Biochemist: The target is a Stage 0 sporulation protein A homolog from Eubacteriales: MKRILIVDDSPDFLDALSYILKKHYEVTTAGGVAEAKAGLLTSAFDVICSDYYMADGTGLDLLEFCKQEKISVSFILMSATWEQHIVIEAKLYGAVFVEKTDSDLLSVIRENAD

The starting antibody Fv is: VH: QVQLVQSGAEVKKPGASVKVSCKASGYHFIMDQFHWVRQAPGQGLEWMGYIKALDGKTEYNQKFKDRVTMTRDTSTSTVYMELSSLRSEDTAVYYCARDHVLELEEYYWGQGTLVTVSS VL: DVVMTQSPLSLPVTLGQPASISCRSSQSLVKRYGKNELHWFQQRPGQSPRRLIYKASNRDSGVPDRFSGSGSGTDFTLKISRVEAEDVGVYYCSQSLKKPETFGGGTKVEIK

The predicted pose of the binder on its target:
């Protein structure tokens, strides 16, 4: 069973997305950048789905951390809205971008987990 | 069952405004998009726009851009559509529809709100 | 705007027989991963619309398996394998790829 880390500082979003994904995946949640980094140092994941804007940093900070620590993982950056700079940053680091309310959100996650 | 309950029918004069409410029940309101679609008597469906519950961002059909405003109240799980400068051709049933992003096979419509614009 | 053209406009059907409705878009509706942003709705007399099919071929929750959707790109079909009396109403296709979202003109299904 593939392992997914969901990172977002919205408890409602974490609960909603994890509820759906747990039907098919082993899901771990983190409420911010610091918690996500701690999880990444202690467990292996196949996919990370991270919000971009969080109270203690950004999803880009987390993506850079994965590169620095040589953590091999499929990285999905999420944002509440489409922003060109986030899309460009995702491309530069080999991450996939998706809006959090995009009807393709689950499809993007599945395509990157399999 | 997930339900969308809309406010009651309204009769307005030309030039007035109307505000229709749509209250959602069920889970995960914050993740959903809410569409407003209208249907004039004997006619087909016309998309007016949507609002994202997450951040309140909207996208309007340009036909209505200057006259429509959509808002939401996350504390009551309610979305609103206000149409101003009403004309007789705005007489229609106005529907809200809920698009579940995380449960793709779930798409729900309100019961509709008849707005009649007459002099 | 993406124009959605349905045919036929009126479809008299015999109970228990198959029925087919066509929808054509003025632009390709293909999005990410080959999925098509084409949906089908049913509106029974005096009722609100109900979605039957999303993304061309997926049935909504609670929709009977006699309803099926197919097609890709610009050409799409809704089929009812065995028409029942409750299937009377107007059927609309819609696209959600481009804004404004647009509907076809409708196909009225009646029992002959």
């Amino acid at each position: 069973m593939k392992r997914i880390l969901i990172v977002d500082d919205s408890p409602d979003f974490l609960d909603a997305l994890s509820y759906i994904l747990k039907k098919h995946y082993e899901v771990t949640t983190a409420g911010g950048v610091a918690e996500a980094k701690a999880g990444l140092l202690t467990s292996a994941f196949d996919v990370i789905c991270s919000d971009y804007y969080m109270a203690d940093g950004t999803g880009l900070d987390l993506l850079e951390f994965c590169k620095q620590e040589k953590i091999s993982v499929s990285f999905i950056l999420m944002s509440a809205t489409w922003e060109q700079h986030i899309v460009i940053e995702a491309k530069l680091y080999g991450a996939v971008f998706v809006e959090k309310t995009d009807s393709d959100l689950l499809s993007v996650i599945r395509e990157n987990a399999d | 069952q997930v339900q969308l309950v809309q406010s009651g029918a309204e009769v307005k004069k030309p030039g007035a405004s109307v505000k229709v409410s749509c209250k959602a029940s069920g889970y995960h309101f914050i993740m959903d998009q809410f569409h407003w679609v209208r249907q004039a008597p004997g006619q087909g469906l016309e998309w007016m726009g949507y609002i994202k519950a997450l951040d309140g961002k909207t996208e309007y059909n340009q036909k209505f851009k200057d006259r429509v405003t959509m808002t939401r109240d996350t504390s009551t799980s309610t979305v609103y559509m206000e149409l101003s400068s009403l004309r007789s051709e705005d007489t229609a049933v106005y529907y809200c529809a809920r698009d579940h992003v995380l449960e793709l096979e779930e798409y729900y419509w309100g019961q509709g709100t008849l707005v009649t614009v007459s002099s | 705007d993406v124009v959605m053209t349905q045919s036929p406009l009126s479809l008299p059907v015999t109970l228990g027989q198959p029925a087919s409705i066509s929808c054509r878009s003025s632009q390709s509706l293909v999005k990410r991963y080959g999925k098509n942003e084409l949906h089908w709705f049913q509106q029974r007399p005096g009722q609100s619309p109900r979605r039957l099919i999303y993304k061309a071929s997926n049935r909504d929750s609670g929709v009977p398996d006699r309803f099926s959707g197919s097609g890709s790109g610009t050409d799409f079909t809704l089929k009812i394998s065995r028409v029942e009396a409750e299937d009377v109403g107007v059927y609309y296709c819609s696209q959600s790829l481009k804004k404004p979202e647009t509907f076809g003109g409708g196909t009225k299904v009646e029992i002959k």

Structural biologist: All structures and binding effects here are predicted from modelled interfaces, not measured.

Biochemist: Numbering sequentially along the heavy chain (HC) and light chain (LC), what does HC Lys57His do?

Structural biologist: Predicted affinity is essentially unchanged. In CDR-H2, the lysine rests against target loop residue Thr81, while histidine finds no lasting contact. That contact seems dispensable here, and the starting design stays.

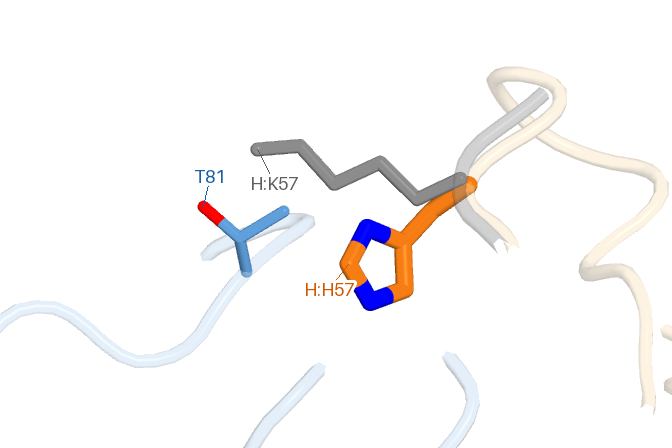
HC Lys57His near target Thr81, with the old side chain gray, the new one orange and target residues blue. Throughout, dashed lines are the polar contacts of just the one model drawn; a bond that most other predictions lack is treated as absent in the text.

Biochemist: What about LC Arg32Trp together with LC Tyr33Leu?

Structural biologist: The modelled interaction gets much weaker. In CDR-L1, Arg32 forms salt bridges with target Asp102 and Asp104 and touches Val108, while Tyr33 lies against the target's helical Ser107, Val108 and Glu111. The variant has no reliable placement. Losing the charge or the tyrosine ring could matter, but the two effects cannot be separated.

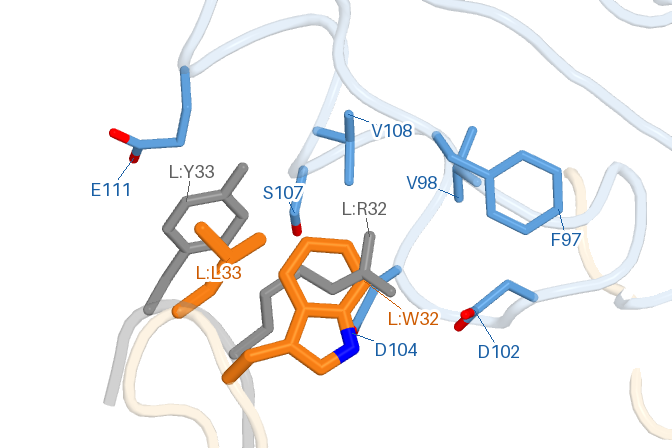
LC Arg32Trp and Tyr33Leu laid onto the earlier design's pose, near target Asp102, Asp104, Ser107, Val108 and Glu111.

Biochemist: How does HC Leu102Tyr fare?

Structural biologist: It ranks lower. This CDR-H3 leucine sits against a hydrophobic patch of target Ala16, Leu17, Ile20 and Leu106, all in helices. With tyrosine, the binding arrangement is uncertain. A larger, rigid ring probably suits the patch less well than a branched aliphatic chain.

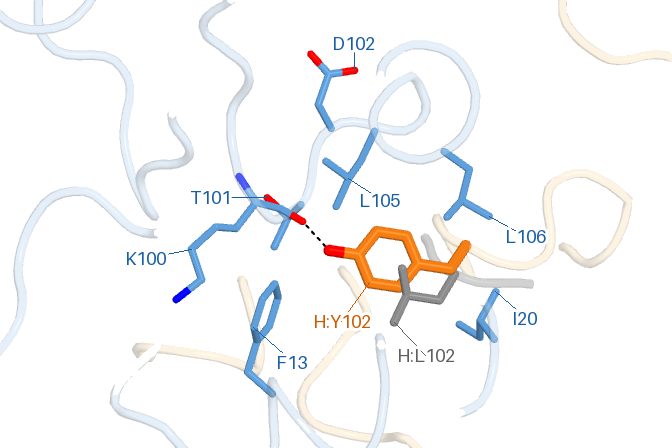
HC Leu102Tyr near target Phe13, Ile20, Leu105 and Leu106.

Biochemist: And HC Asp55Gly?

Structural biologist: It is about as likely to bind, by the model. The CDR-H2 aspartate only grazes target Ala80 and Thr81. Glycine makes no persistent contact, and HC Lys57 also leaves Thr81. This edge apparently contributes little, and the mutation is not kept.

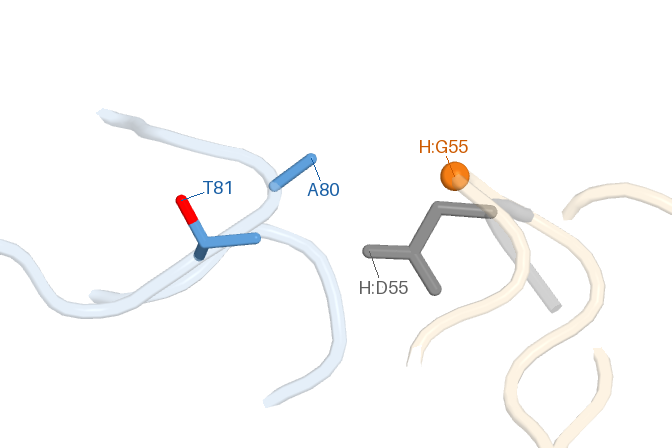
HC Asp55Gly near target Ala80 and Thr81.

Biochemist: What happens with HC Leu104Phe?

Structural biologist: Predicted affinity decreases sharply. The leucine, in CDR-H3, nestles against target Ser103, and the variant cannot be placed with confidence. Phenylalanine is also hydrophobic, so shape may be the issue, though one contact hardly explains so large a drop.

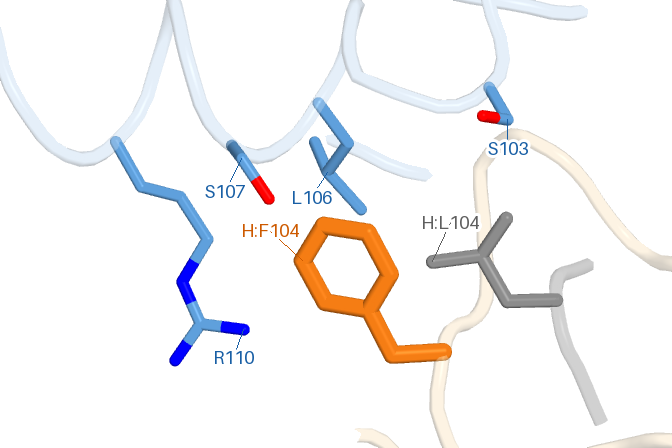
HC Leu104Phe near target Ser103, Leu106, Ser107 and Arg110.

Biochemist: What does LC Lys31Asp do?

Structural biologist: It is expected to reduce affinity greatly. This CDR-L1 lysine pairs with target Asp102 and Asp104, and no dependable pose emerges without it. Aspartate would remove both salt bridges and bring a negative charge to an acidic patch, a plausible source of repulsion.

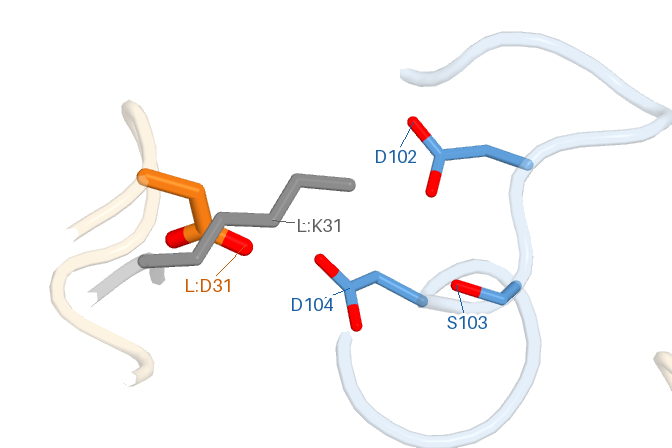
LC Lys31Asp near target Asp102, Ser103 and Asp104.

Biochemist: And HC Met31Glu?

Structural biologist: That variant ranks far lower. The CDR-H1 methionine lies against Phe13 and Ala16 on a target helix. The glutamate version has no trustworthy pose, perhaps because a charged group gives up water at a cost that this nonpolar surface cannot repay.

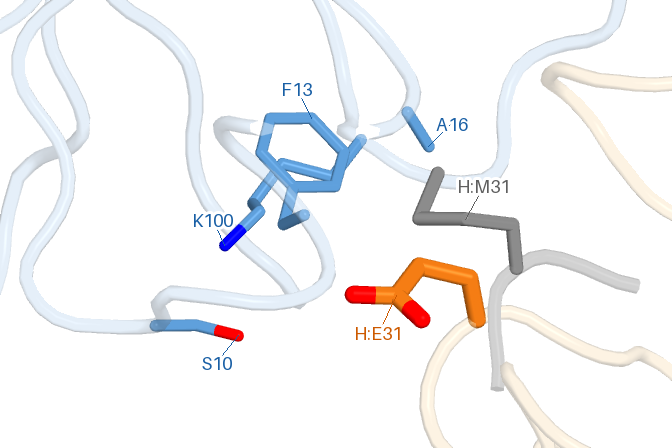
HC Met31Glu near target Ser10, Phe13, Ala16 and Lys100.

Biochemist: How about HC Leu102Phe?

Structural biologist: The modelled interaction gets weaker. Phenylalanine keeps the leucine's contacts with target Ala16, Leu17, Ile20 and Leu106, and adds Leu105. Touching more residues need not mean fitting better. Since both aromatics rank lower, tyrosine's hydroxyl is unlikely to be the whole problem, and the patch seems to prefer leucine's shape.

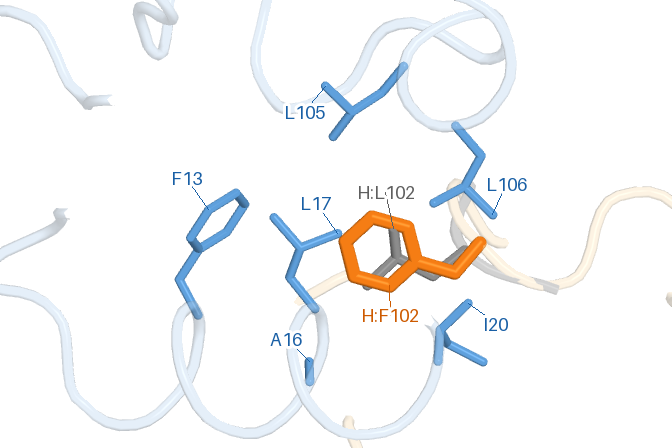
HC Leu102Phe near target Ala16, Leu17, Ile20, Leu105 and Leu106.

Biochemist: What comes of HC Lys52Asn?

Structural biologist: The variant is less likely to bind, by the model. The CDR-H2 lysine makes a salt bridge with target Glu99, and with asparagine the pose is uncertain. A short, neutral side chain presumably gives up that interaction without supplying another.

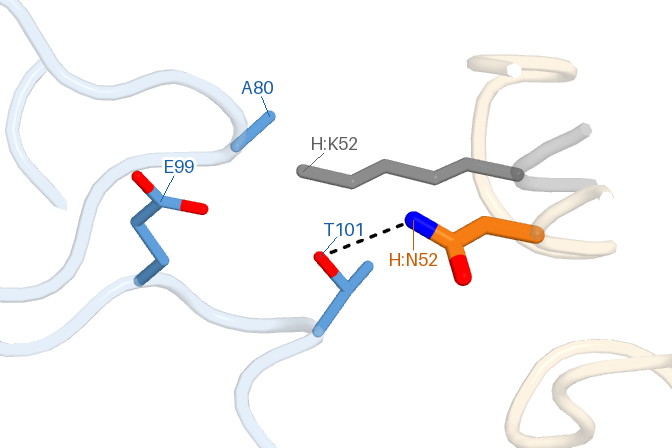
HC Lys52Asn near target Ala80, Glu99 and Thr101.

Biochemist: And LC Glu37Ile?

Structural biologist: Predicted affinity decreases steeply. This CDR-L1 glutamate sits close to target Asp104, so removing a like charge might seem helpful, yet the isoleucine variant has no convincing placement. The contacts do not explain it. The glutamate may help position nearby basic side chains of the binder, but that is conjecture.

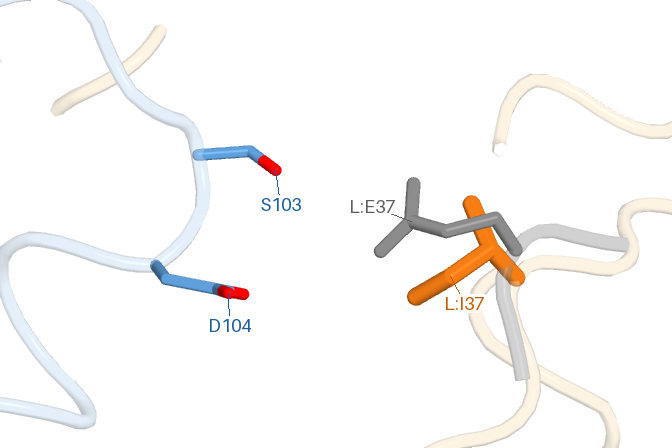
LC Glu37Ile near target Ser103 and Asp104.

Biochemist: What about HC Tyr27Trp together with HC Lys52Phe?

Structural biologist: The pair is expected to enhance affinity, and both mutations enter the best design so far. In CDR-H1, Tyr27 has no stable target contact, whereas tryptophan reaches target Tyr19 and Ile20. Phe52 trades the Glu99 salt bridge for packing against target Thr101. HC Val101 also gains target Leu105, while HC Leu54 leaves Thr101. Added nonpolar contact may outweigh the lost charge pair, though neither mutation can be credited alone.

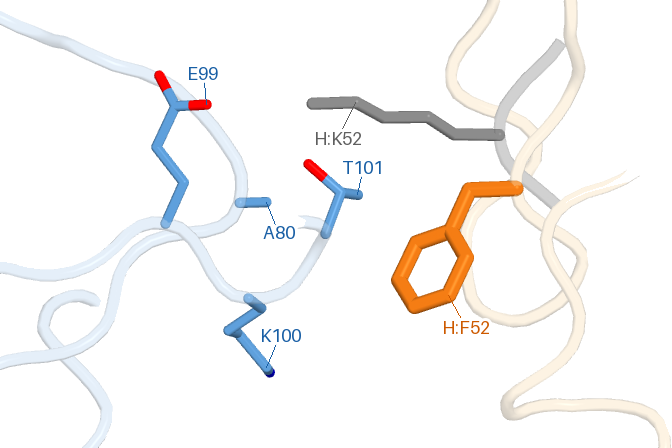
HC Lys52Phe near target Ala80, Glu99, Lys100 and Thr101.

Biochemist: On that design, what does LC Asp60Ser do?

Structural biologist: Its rank barely moves. Neither side chain at this CDR-L2 position holds on to the target. HC Trp27 loses target Ile20 at little apparent cost, and the best design so far stands.

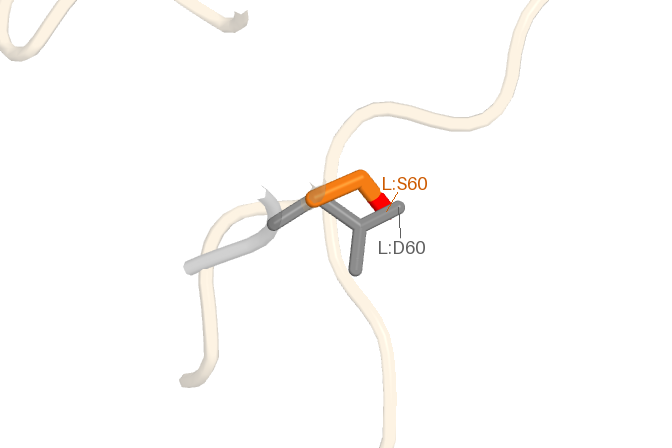
LC Asp60Ser, with no target residue close enough to be drawn.

Biochemist: And HC Gln33Asn?

Structural biologist: Predicted affinity increases, so this mutation is carried forward. The CDR-H1 glutamine, which hydrogen-bonds to the backbone of target Thr101 in the starting design, only brushes that residue in the best design so far. Asparagine restores the bond, probably because its shorter reach suits the adjusted interface. The gain comes even though HC Trp27 loses target Tyr19 and Ile20, and HC His28 loses Ala16.

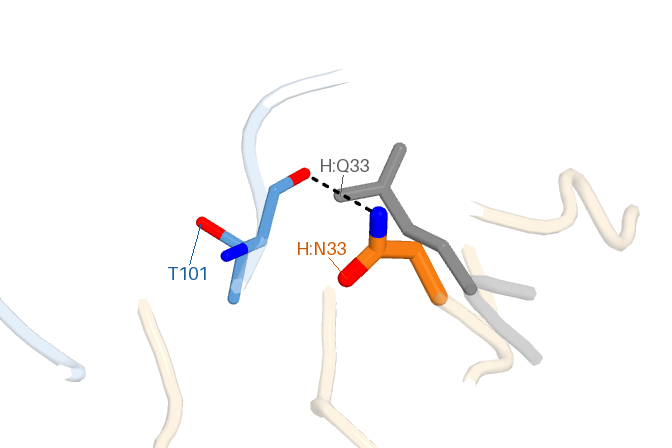
HC Gln33Asn near target Thr101.

Biochemist: How does HC Met31Trp fare alongside HC Leu104Thr?

Structural biologist: This variant is far less likely to bind, by the model. Met31 lies against target Phe13 and Leu104 against target Ser103, and the double mutant has no reliable pose. Tryptophan may be too bulky, or threonine too small and polar. Either could be responsible, as both positions also fare badly with single substitutions.

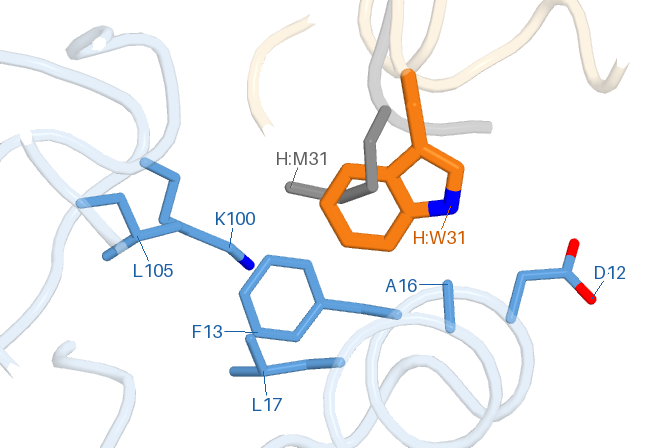
HC Met31Trp near target Asp12, Phe13, Ala16 and Leu17.

Biochemist: What does HC Lys57His do in the current background?

Structural biologist: The modelled interaction gets stronger, making this the best design so far. Like lysine, histidine now rests against target Thr81, a contact it lacks in the starting background. The intervening mutations may position CDR-H2 to suit the ring, although the contacts do not show why it beats lysine. A mutation's value can depend on its surroundings.

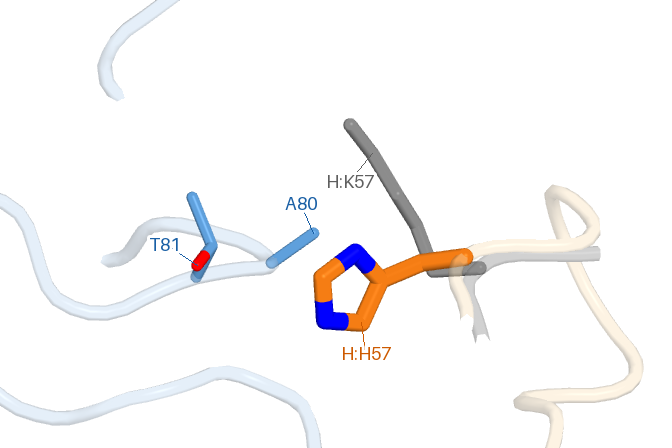
HC Lys57His near target Ala80 and Thr81.

Biochemist: And LC Tyr33Phe?

Structural biologist: Predicted affinity holds about level. Phenylalanine covers the same target residues, Ser107, Val108 and Glu111, suggesting that the ring does the work and the hydroxyl adds little. Tyrosine stays.

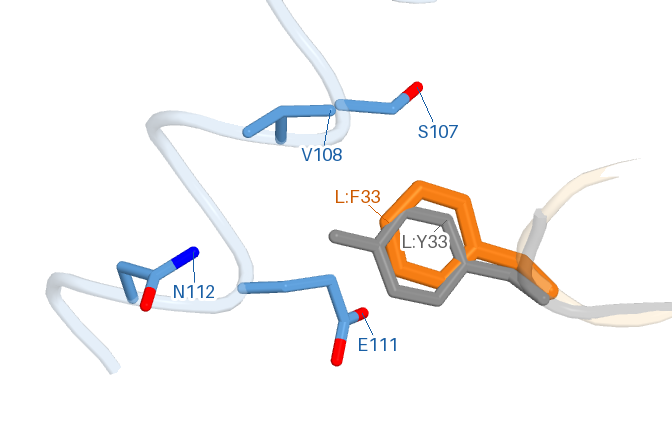
LC Tyr33Phe near target Ser107, Val108, Glu111 and Asn112.

Biochemist: What about HC Leu54Thr?

Structural biologist: It ranks much lower. The CDR-H2 leucine now sits against target Phe13, whereas threonine only skims Ser10 and Phe13. HC Leu102 also loses target Leu106. The shorter, more polar side chain probably leaves the aromatic ring poorly covered and loosens the wider hydrophobic contact.

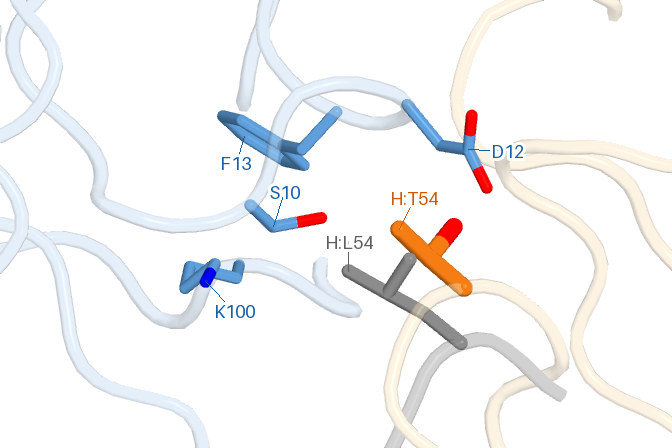
HC Leu54Thr near target Ser10, Asp12, Phe13 and Lys100.

Biochemist: Which design comes out best overall?

Structural biologist: The one carrying HC Tyr27Trp, Gln33Asn, Lys52Phe and Lys57His. It ranks far above the start, with a confidently predicted interface. Its sequence is: VH: QVQLVQSGAEVKKPGASVKVSCKASGWHFIMDNFHWVRQAPGQGLEWMGYIFALDGHTEYNQKFKDRVTMTRDTSTSTVYMELSSLRSEDTAVYYCARDHVLELEEYYWGQGTLVTVSS VL: DVVMTQSPLSLPVTLGQPASISCRSSQSLVKRYGKNELHWFQQRPGQSPRRLIYKASNRDSGVPDRFSGSGSGTDFTLKISRVEAEDVGVYYCSQSLKKPETFGGGTKVEIK

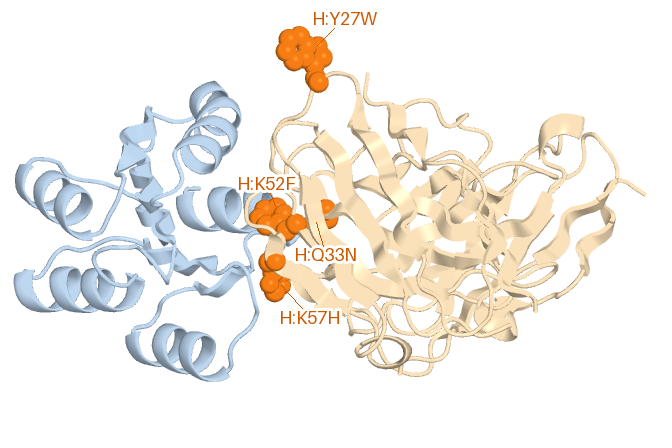
The whole final complex, with the target pale blue, the binder pale orange and side chains that differ from the start as orange spheres.

Biochemist: So what does this target want from a binder?

Structural biologist: The predictions favor flexible or branched nonpolar side chains on its hydrophobic face: HC Met31 and Leu54 against target Phe13, and HC Leu102 against Ala16, Leu17, Ile20 and Leu106. They also favor HC Leu104 beside target Ser103.

Along the target's loops, they favor a short amide, HC Asn33, bonding to the Thr101 backbone, and HC His57 against Thr81. HC Phe52 covers target Lys100 and Thr101, though its benefit is seen only together with HC Trp27, which ends without a steady contact.

The target's Asp102 and Asp104 call for positive partners, supplied by LC Lys31, Arg32 and Lys55, while either tyrosine or phenylalanine at LC 33 suits target Ser107, Val108 and Glu111.

The predictions disfavor aromatics at HC 102, phenylalanine at HC 104, acidic residues at HC 31 or LC 31, and small polar residues at HC 52 or 54. They also favor keeping LC Glu37, despite the like charge beside it.